The binder covers a patch of an RNA-binding S4 domain-containing protein from Pseudomonadota, where short strands lie among loops and helices. The binder is a nanobody, and its residues, like the target's, are numbered sequentially along the chain. Every structure and binding outcome here is a computed prediction, with nothing measured in an assay.

Target: MNDDAETRIDKWLWAARFFKTRGLAKTAIDGGHVHINGTRAKPARCVHPGDTLDLTIGERKITLVVAGLSNTRGPAPVAQQLYAETPESLARAEAARAERRLGQPVRTGGRPTKRDRRAIHRFNEGADR

Starting nanobody: QVQLVESGGGLVQAGGSLRLSCAASGSISRDATWGWYRQAPGKQRELVAAIYARDKTNYADSVKGRFTISRDNAKNTVYLQMNSLKPGDTAVYYCNLFWFSNDIRYDYWGQGTQVTVSS

A model of the two together, with the target as the first chain:
């Protein structure tokens, strides 16, 4: 069986650059922070294209669709093609950013930048899927 | 080796409709992702719509409710139904197809088809 037919979720999360190591990904899975198609994931679970993942990373809750499989960790632009964040997840992230601005002293220009840019291409995703 | 050929572009009045097609020659993965991108003069190429495995779809905010992506796996073809067209939809539309197999990325682009929406 080809490796591209089966990729364990801990390896996939590492390959997609959600975690720096497979060990950190496994810890998040064991902690209940990863769901596949609505069901809590287990470390041995494999992912397939079309699966919906719900991830909790820090205070962020991310919902995405698996678009491809990989057993290697490539550069960020390649890793970002492995998934697509859902429009609801993107709207949630934008709302959270707006709330943080309201809770801070007003500043024109000069905002802290979000330097994790795995999601640059997500801003155009559909709303009702 | 895969080649993509887009068709269905042209000139249309605002409010009108067009259907773009993109056919792939050669062998492609059933798990491949198809995308439609567009690029207006002087602008960055932007994603318009994508269809993933198991028919999951994503759309740009600017086209939601007006455009529908679909595919016919028997014909190795993706479609973009574009309704309620606006002058701002004027661009060259590109078909993209990609998948991963054995850690190799296969990524193909069409040559583009012009869509022009007059007011």
């Amino acid at each position: 069986m080809n490796d591209d037919a089966e990729t364990r979720i801990d390896k996939w999360l590492w390959a997609a650059r959600f975690f720096k190591t497979r060990g950190l990904a496994k810890t998040a899975i064991d902690g209940g922070h990863v769901h596949i198609n609505g069901t809590r994931a287990k470390p041995a679970r494999c992912v397939h294209p079309g699966d919906t993942l719900d991830l909790t990373i820090g205070e962020r809750k991310i919902t995405l669709v698996v678009a491809g499989l990989s057993n290697t960790r490539g550069p960020a632009p390649v890793a970002q093609q492995l998934y697509a964040e859902t429009p609801e997840s993107l709207a949630r992230a934008e709302a959270a950013r707006a709330e943080r601005r309201l809770g801070q002293p007003v500043r024109t220009g000069g905002r802290p930048t979000k330097r994790d840019r795995r999601a640059i291409h997500r801003f155009n995703e559909g709303a009702d899927r | 080796q895969v080649q993509l050929v887009e068709s269905g572009g042209g000139l249309v009045q605002a409010g009108g409709s067009l259907r773009l097609s993109c056919a792939a020659s050669g062998s492609i993965s059933r798990d491949a992702t198809w995308g439609w991108y567009r690029q207006a003069p002087g602008k960055q190429r932007e994603l318009v719509a994508a269809i993933y495995a198991r028919d999951k779809t994503n759309y740009a905010d600017s086209v939601k409710g007006r455009f529908t992506i679909s595919r016919d796996n028997a014909k190795n073809t993706v479609y973009l139904q574009m309704n309620s067209l606006k002058p701002g939809d004027t661009a060259v539309y590109y078909c993209n197809l990609f998948w991963f197999s054995n850690d190799i990325r296969y990524d193909y682009w069409g040559q583009g088809t012009q869509v022009t929406v007059s007011s």

At the outset, the binder's CDR1 and CDR2 loops lie against the target's Pro49 to Thr52, Val65, Ala67 and Ala84, while CDR3 reaches Asp4, Gly68, Asn71, Gln81 and Leu82. Each candidate makes two replacements in the running best, initially this starting design, so neither replacement can be judged alone.

## Candidate 1: F100W and D103S

In terms of binding the target, F100W with D103S presumably makes the binder far superior to the running best. In CDR3, Trp100 keeps phenylalanine's contacts with the target's Gly68 and Leu82 and adds Gln81, including a hydrogen bond to its backbone. Tryptophan offers a broader ring and an NH donor, which may explain the gain. Ser103 retains aspartate's hydrogen bond to the target's Asn71 backbone and now rests against Ser70. The binder shifts, bringing its Asn58 to the target's Pro87 and its Phe98 to Ala67. Both replacements carry forward.

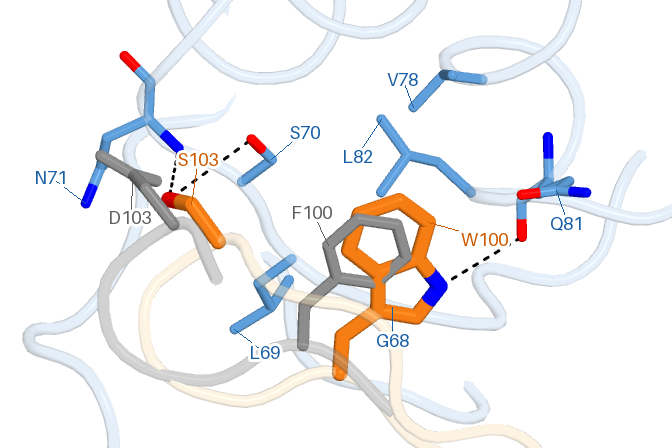
F100W and D103S near the target's Ser70, Asn71, Gln81 and Leu82, with old side chains gray, new ones orange and target residues blue. These views use one predicted model apiece and draw its polar contacts as dashes; the text follows the consensus of the predictions, so the two can differ.

## Candidate 2: N58L and S101R

N58L with S101R improves predicted binding. In CDR2, Leu58 leaves the target's Pro87 for Val65 and Thr86, whose methyl groups suit a nonpolar neighbor. In CDR3, Arg101 trades serine's hydrogen bond to the target's Asn2 backbone for a salt bridge with Asp3. These gains apparently outweigh a lost hydrogen bond between the binder's Lys56 and the target's Gly50 backbone. This becomes the running best.

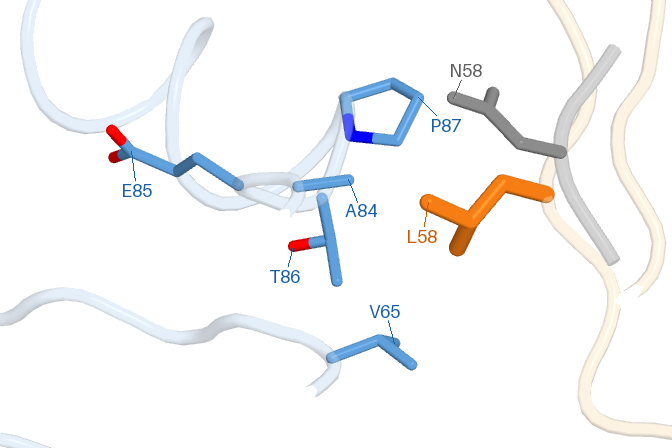
N58L beside the target's Val65, Thr86 and Pro87.

## Candidate 3: N96S and D107S

Following N96S and D107S, modelled binding is greatly reduced. In CDR3, Asn96 has no steady target contact and Asp107 only grazes the target's Arg129. The variant docks differently, with Ser96 hydrogen-bonding to the target's Gln80 and Ser107 brushing it. The original residues may support the loop's shape, but the contacts do not explain the loss. The pair is dropped.

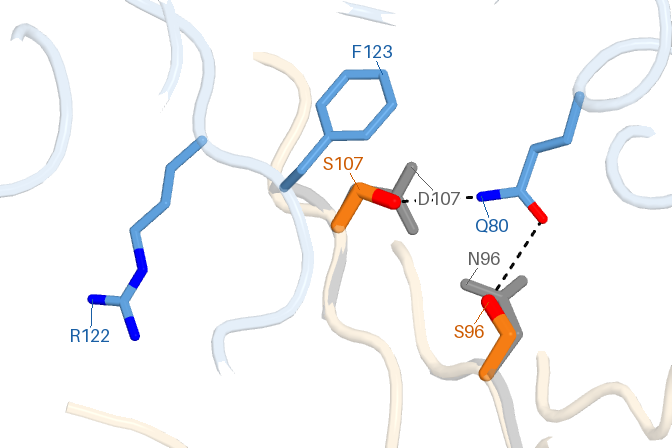
D107S and N96S near the target's Gln80, Arg122 and Phe123, with the old binder laid onto the new pose.

## Candidate 4: S103R and D107K

The predicted affinity conferred by S103R and D107K trails that of the running best by a wide margin. The variant has no reliable placement, so only the old contacts can guide us. Ser103 fits against the target's Ser70 and hydrogen-bonds to Asp4 and Asn71, where arginine may be too bulky. Lys107 reverses a charge near the target's Arg129. Neither is kept.

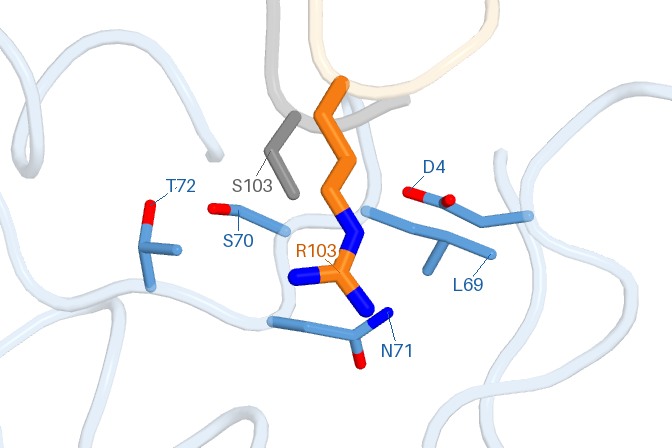
S103R near the target's Asp4, Ser70 and Asn71, with the variant laid onto the earlier pose.

## Candidate 5: F98I and W100V

The short version for F98I with W100V: likely much worse binding. The docking becomes uncertain. Two CDR3 rings are gone, Phe98 from the target's Ala67 and Trp100 from Gly68, Gln81 and Leu82. Valine is probably too short to span tryptophan's site. The running best stands.

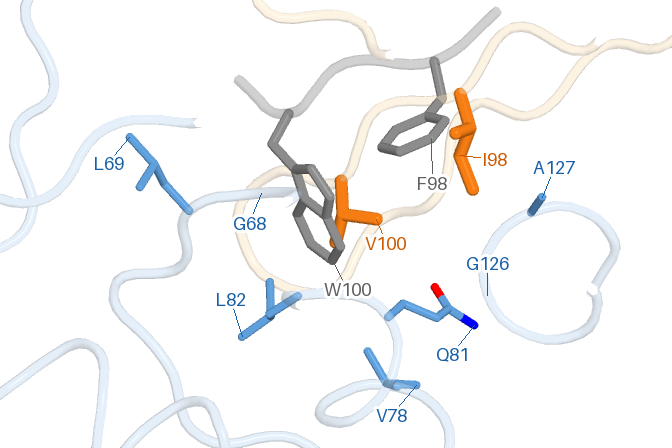
W100V and F98I with the target's Gly68, Gln81 and Leu82.

## Candidate 6: A53Y and S103N

Of the two, the running best and the A53Y, S103N variant, the better predicted binder is the running best, by far. The variant finds no convincing fit. Ala53 in CDR2 touches the target's Pro49, perhaps leaving no room for tyrosine. Asparagine stays polar but may crowd Ser103's place beside the target's Ser70. Both are discarded.

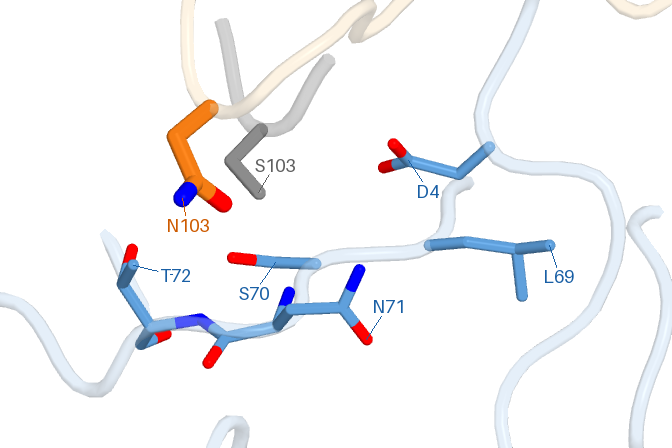
S103N near the target's Ser70 and Asn71, with the variant laid onto the earlier pose.

## Candidate 7: W100F and N102G

W100F with N102G presumably leaves the binder far inferior to the running best. Its position on the target is unresolved. Phenylalanine covers less surface than tryptophan, which reaches the target's Gln81. Asn102 only skims the target's Asp3 and Asp4, but glycine could loosen CDR3. Since the starting design docks with Phe100, the smaller ring may not be the whole explanation. Neither carries forward.

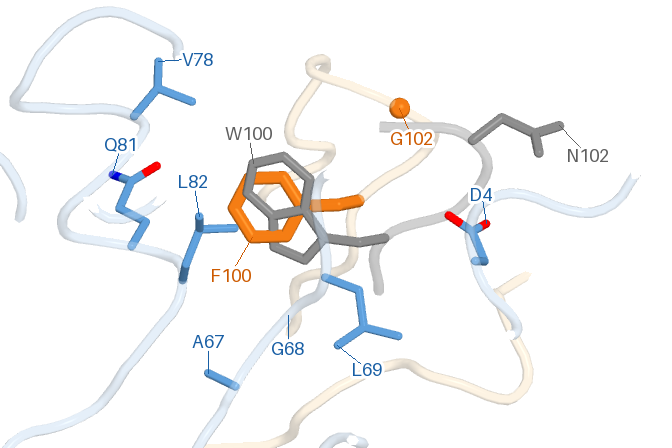
W100F and N102G with the target's Asp4, Gly68, Gln81 and Leu82.

## Candidate 8: K56R and R105Y

K56R with R105Y sharply weakens predicted binding. No dependable complex emerges. Lys56 in CDR2 lies against the target's Val65, and Arg105 in CDR3 against Gln81. The first replacement preserves charge but enlarges the tip, while the second swaps a flexible cation for a rigid ring. Either could spoil the fit, and both are dropped.

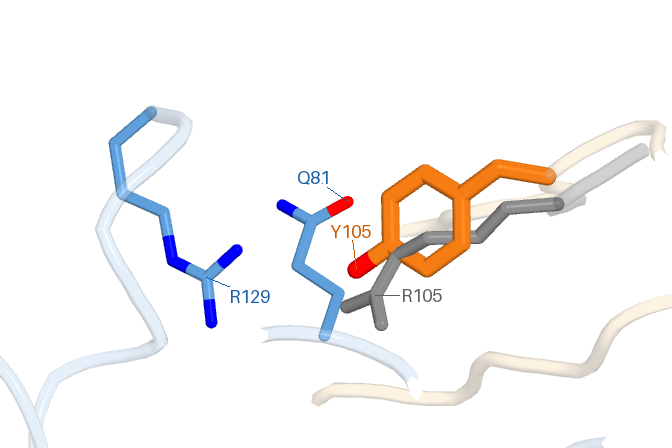
R105Y near the target's Gln81 and Arg129, with the variant laid onto the earlier pose.

## Candidate 9: D31V and D107R

Following D31V and D107R, computed binding falls steeply. The variant cannot be placed with confidence. Asp31 in CDR1 touches the target's Pro49, which might seem to welcome valine. Arg107, however, could be repelled by the target's Arg129. Every candidate that removes Asp107 fares badly, though always with a second replacement. The running best is unchanged.

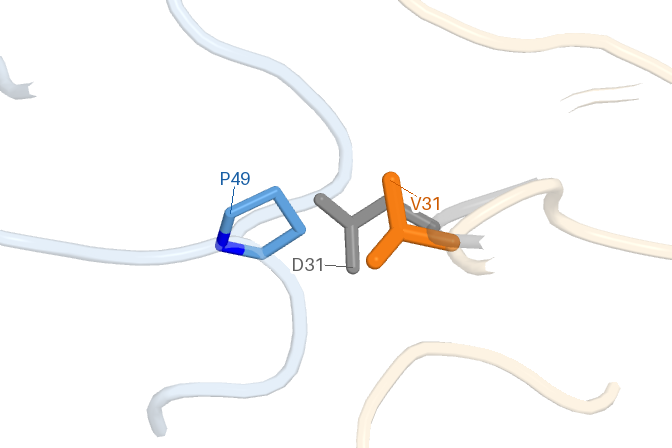
D31V beside the target's Pro49, with the variant laid onto the earlier pose.

## Candidate 10: Y52F and F98N

The predicted affinity conferred by Y52F and F98N exceeds that of the running best. Phe52 in CDR2 keeps tyrosine's contacts with the target's Val65, Ala67 and Ala84, a nonpolar patch that plausibly has little use for a hydroxyl. Asn98 gives up the Ala67 contact and makes no steady new one. The benefit may be indirect: the binder's Tyr37 now meets the target's Asn124, Trp100 reaches Ser70, and Arg105 hydrogen-bonds to Gln81. Both replacements are adopted.

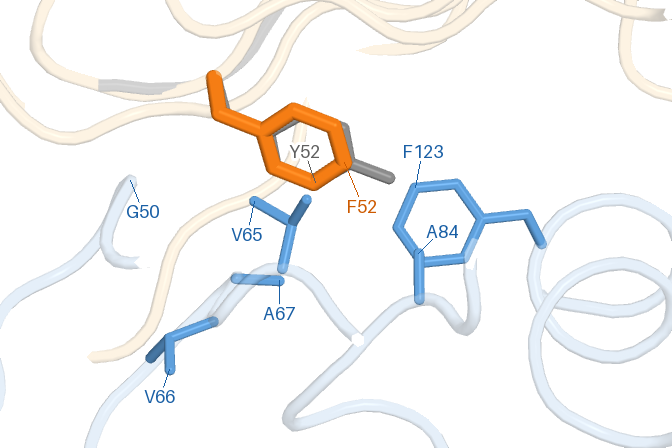
Y52F beside the target's Val65, Ala67 and Ala84.

## Candidate 11: R30G and L58H

In short, R30G with L58H likely binds much worse. No trustworthy docking is found. Histidine puts a polar ring where Leu58 meets the target's Val65 and Thr86, probably a poorer match. Arg30 has no steady target contact, though glycine might make CDR1 floppier. Neither is retained.

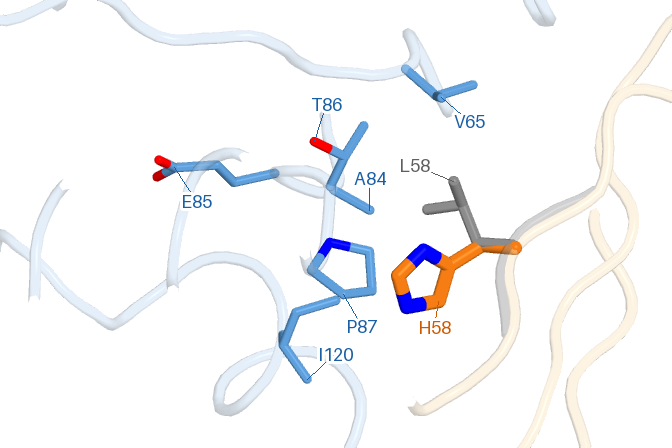
L58H near the target's Val65 and Thr86, with the variant laid onto the earlier pose.

## Candidate 12: F52I and N102R

Between the running best and the F52I, N102R variant, the prediction strongly favors the running best. Ile52 holds the target's Val65 and Ala67 but misses Ala84. Nearby, the binder's Arg54 loses its bonds to Pro49 and Asp51, and Leu58 loses Thr86, suggesting that the ring helps seat all of CDR2. New hydrogen bonds, from Arg102 to the target's Asp4 through the backbone and from Lys56 to Thr52, apparently cannot compensate. The pair is dropped.

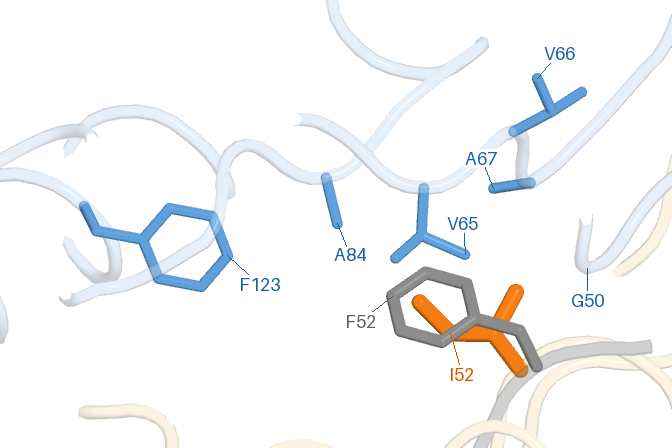
F52I beside the target's Val65, Ala67 and Ala84.

## Candidate 13: F52Y and R54K

F52Y with R54K presumably makes a far poorer binder than the running best. The binding geometry becomes uncertain. Arg54 in CDR2 forms a salt bridge with the target's Asp51 and hydrogen-bonds to the Pro49 backbone, a double role that lysine may struggle to fill. Earlier designs tolerate Tyr52, so suspicion falls mainly on Lys54. Neither is kept.

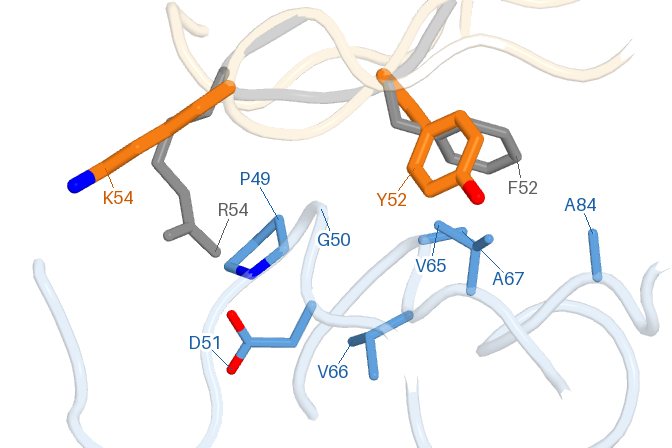
F52Y and R54K near the target's Pro49, Asp51 and Val65, with the variant laid onto the earlier pose.

## Candidate 14: W100I and R105L

W100I with R105L greatly weakens modelled binding. Ile100 still touches the target's Gln81 and Leu82 but loses Gly68, Ser70 and Val78. Both hydrogen bonds to Gln81 vanish, since neither new side chain is a donor. The binder shifts: its Ser103 trades the target's Ser70 and Asn71 for Thr72, and its Tyr37 leaves Asn124. Nonpolar contact alone seems insufficient here, and the running best stands.

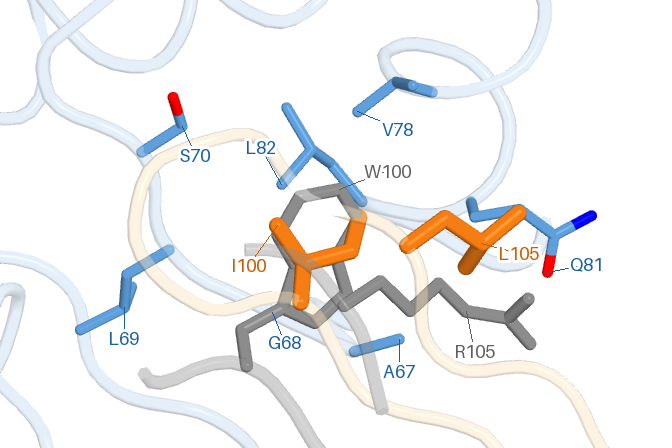
W100I and R105L with the target's Gly68, Ser70, Val78, Gln81 and Leu82.

## Candidate 15: K56L and N102D

Following K56L and N102D, predicted binding is much reduced. The variant has no well-defined placement. Leucine might suit the target's Val65, which Lys56 touches, but it removes a positive charge. Asp102 adds a negative one where asparagine grazes the target's Asp3, so repulsion is plausible. Both are discarded.

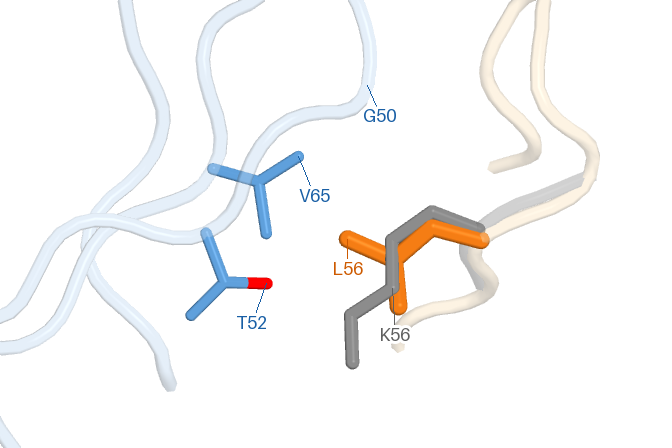
K56L near the target's Gly50, Thr52 and Val65, with the variant laid onto the earlier pose.

## What this target wants

The overall best is candidate 10, which carries Y52F, N58L, F98N, F100W, S101R and D103S. It is predicted to bind far better than the starting design, with a confidently modelled interface.

Final nanobody: QVQLVESGGGLVQAGGSLRLSCAASGSISRDATWGWYRQAPGKQRELVAAIFARDKTLYADSVKGRFTISRDNAKNTVYLQMNSLKPGDTAVYYCNLNWWRNSIRYDYWGQGTQVTVSS

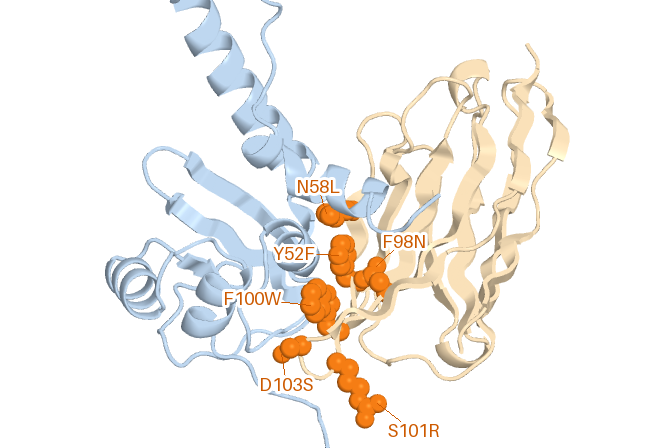
The whole final complex, with the target pale blue, the binder pale orange and side chains that differ from the start as orange spheres.

In CDR3, the predictions favor a large aromatic donor, Trp100, spanning the target's Gly68, Ser70, Val78, Gln81 and Leu82. Beside it they favor a small, polar Ser103 at Ser70 and Asn71, Arg101 pairing with Asp3, and Arg105 hydrogen-bonding to Gln81. In CDR2, they favor nonpolar Phe52 and Leu58 over the target's Val65, Ala67, Ala84 and Thr86, with Arg54 engaging Asp51. The binder's framework extends the interface, notably through Tyr37 at the target's Phe123 and Asn124, and Lys64 at Glu88.

With the caution that all replacements come in pairs, the predictions argue against shrinking the binder's Trp100, enlarging Ser103, losing the ring at 52, or replacing Arg54, Lys56 or Arg105. They also favor leaving Asn102 and Asp107 in place, light as their contacts are.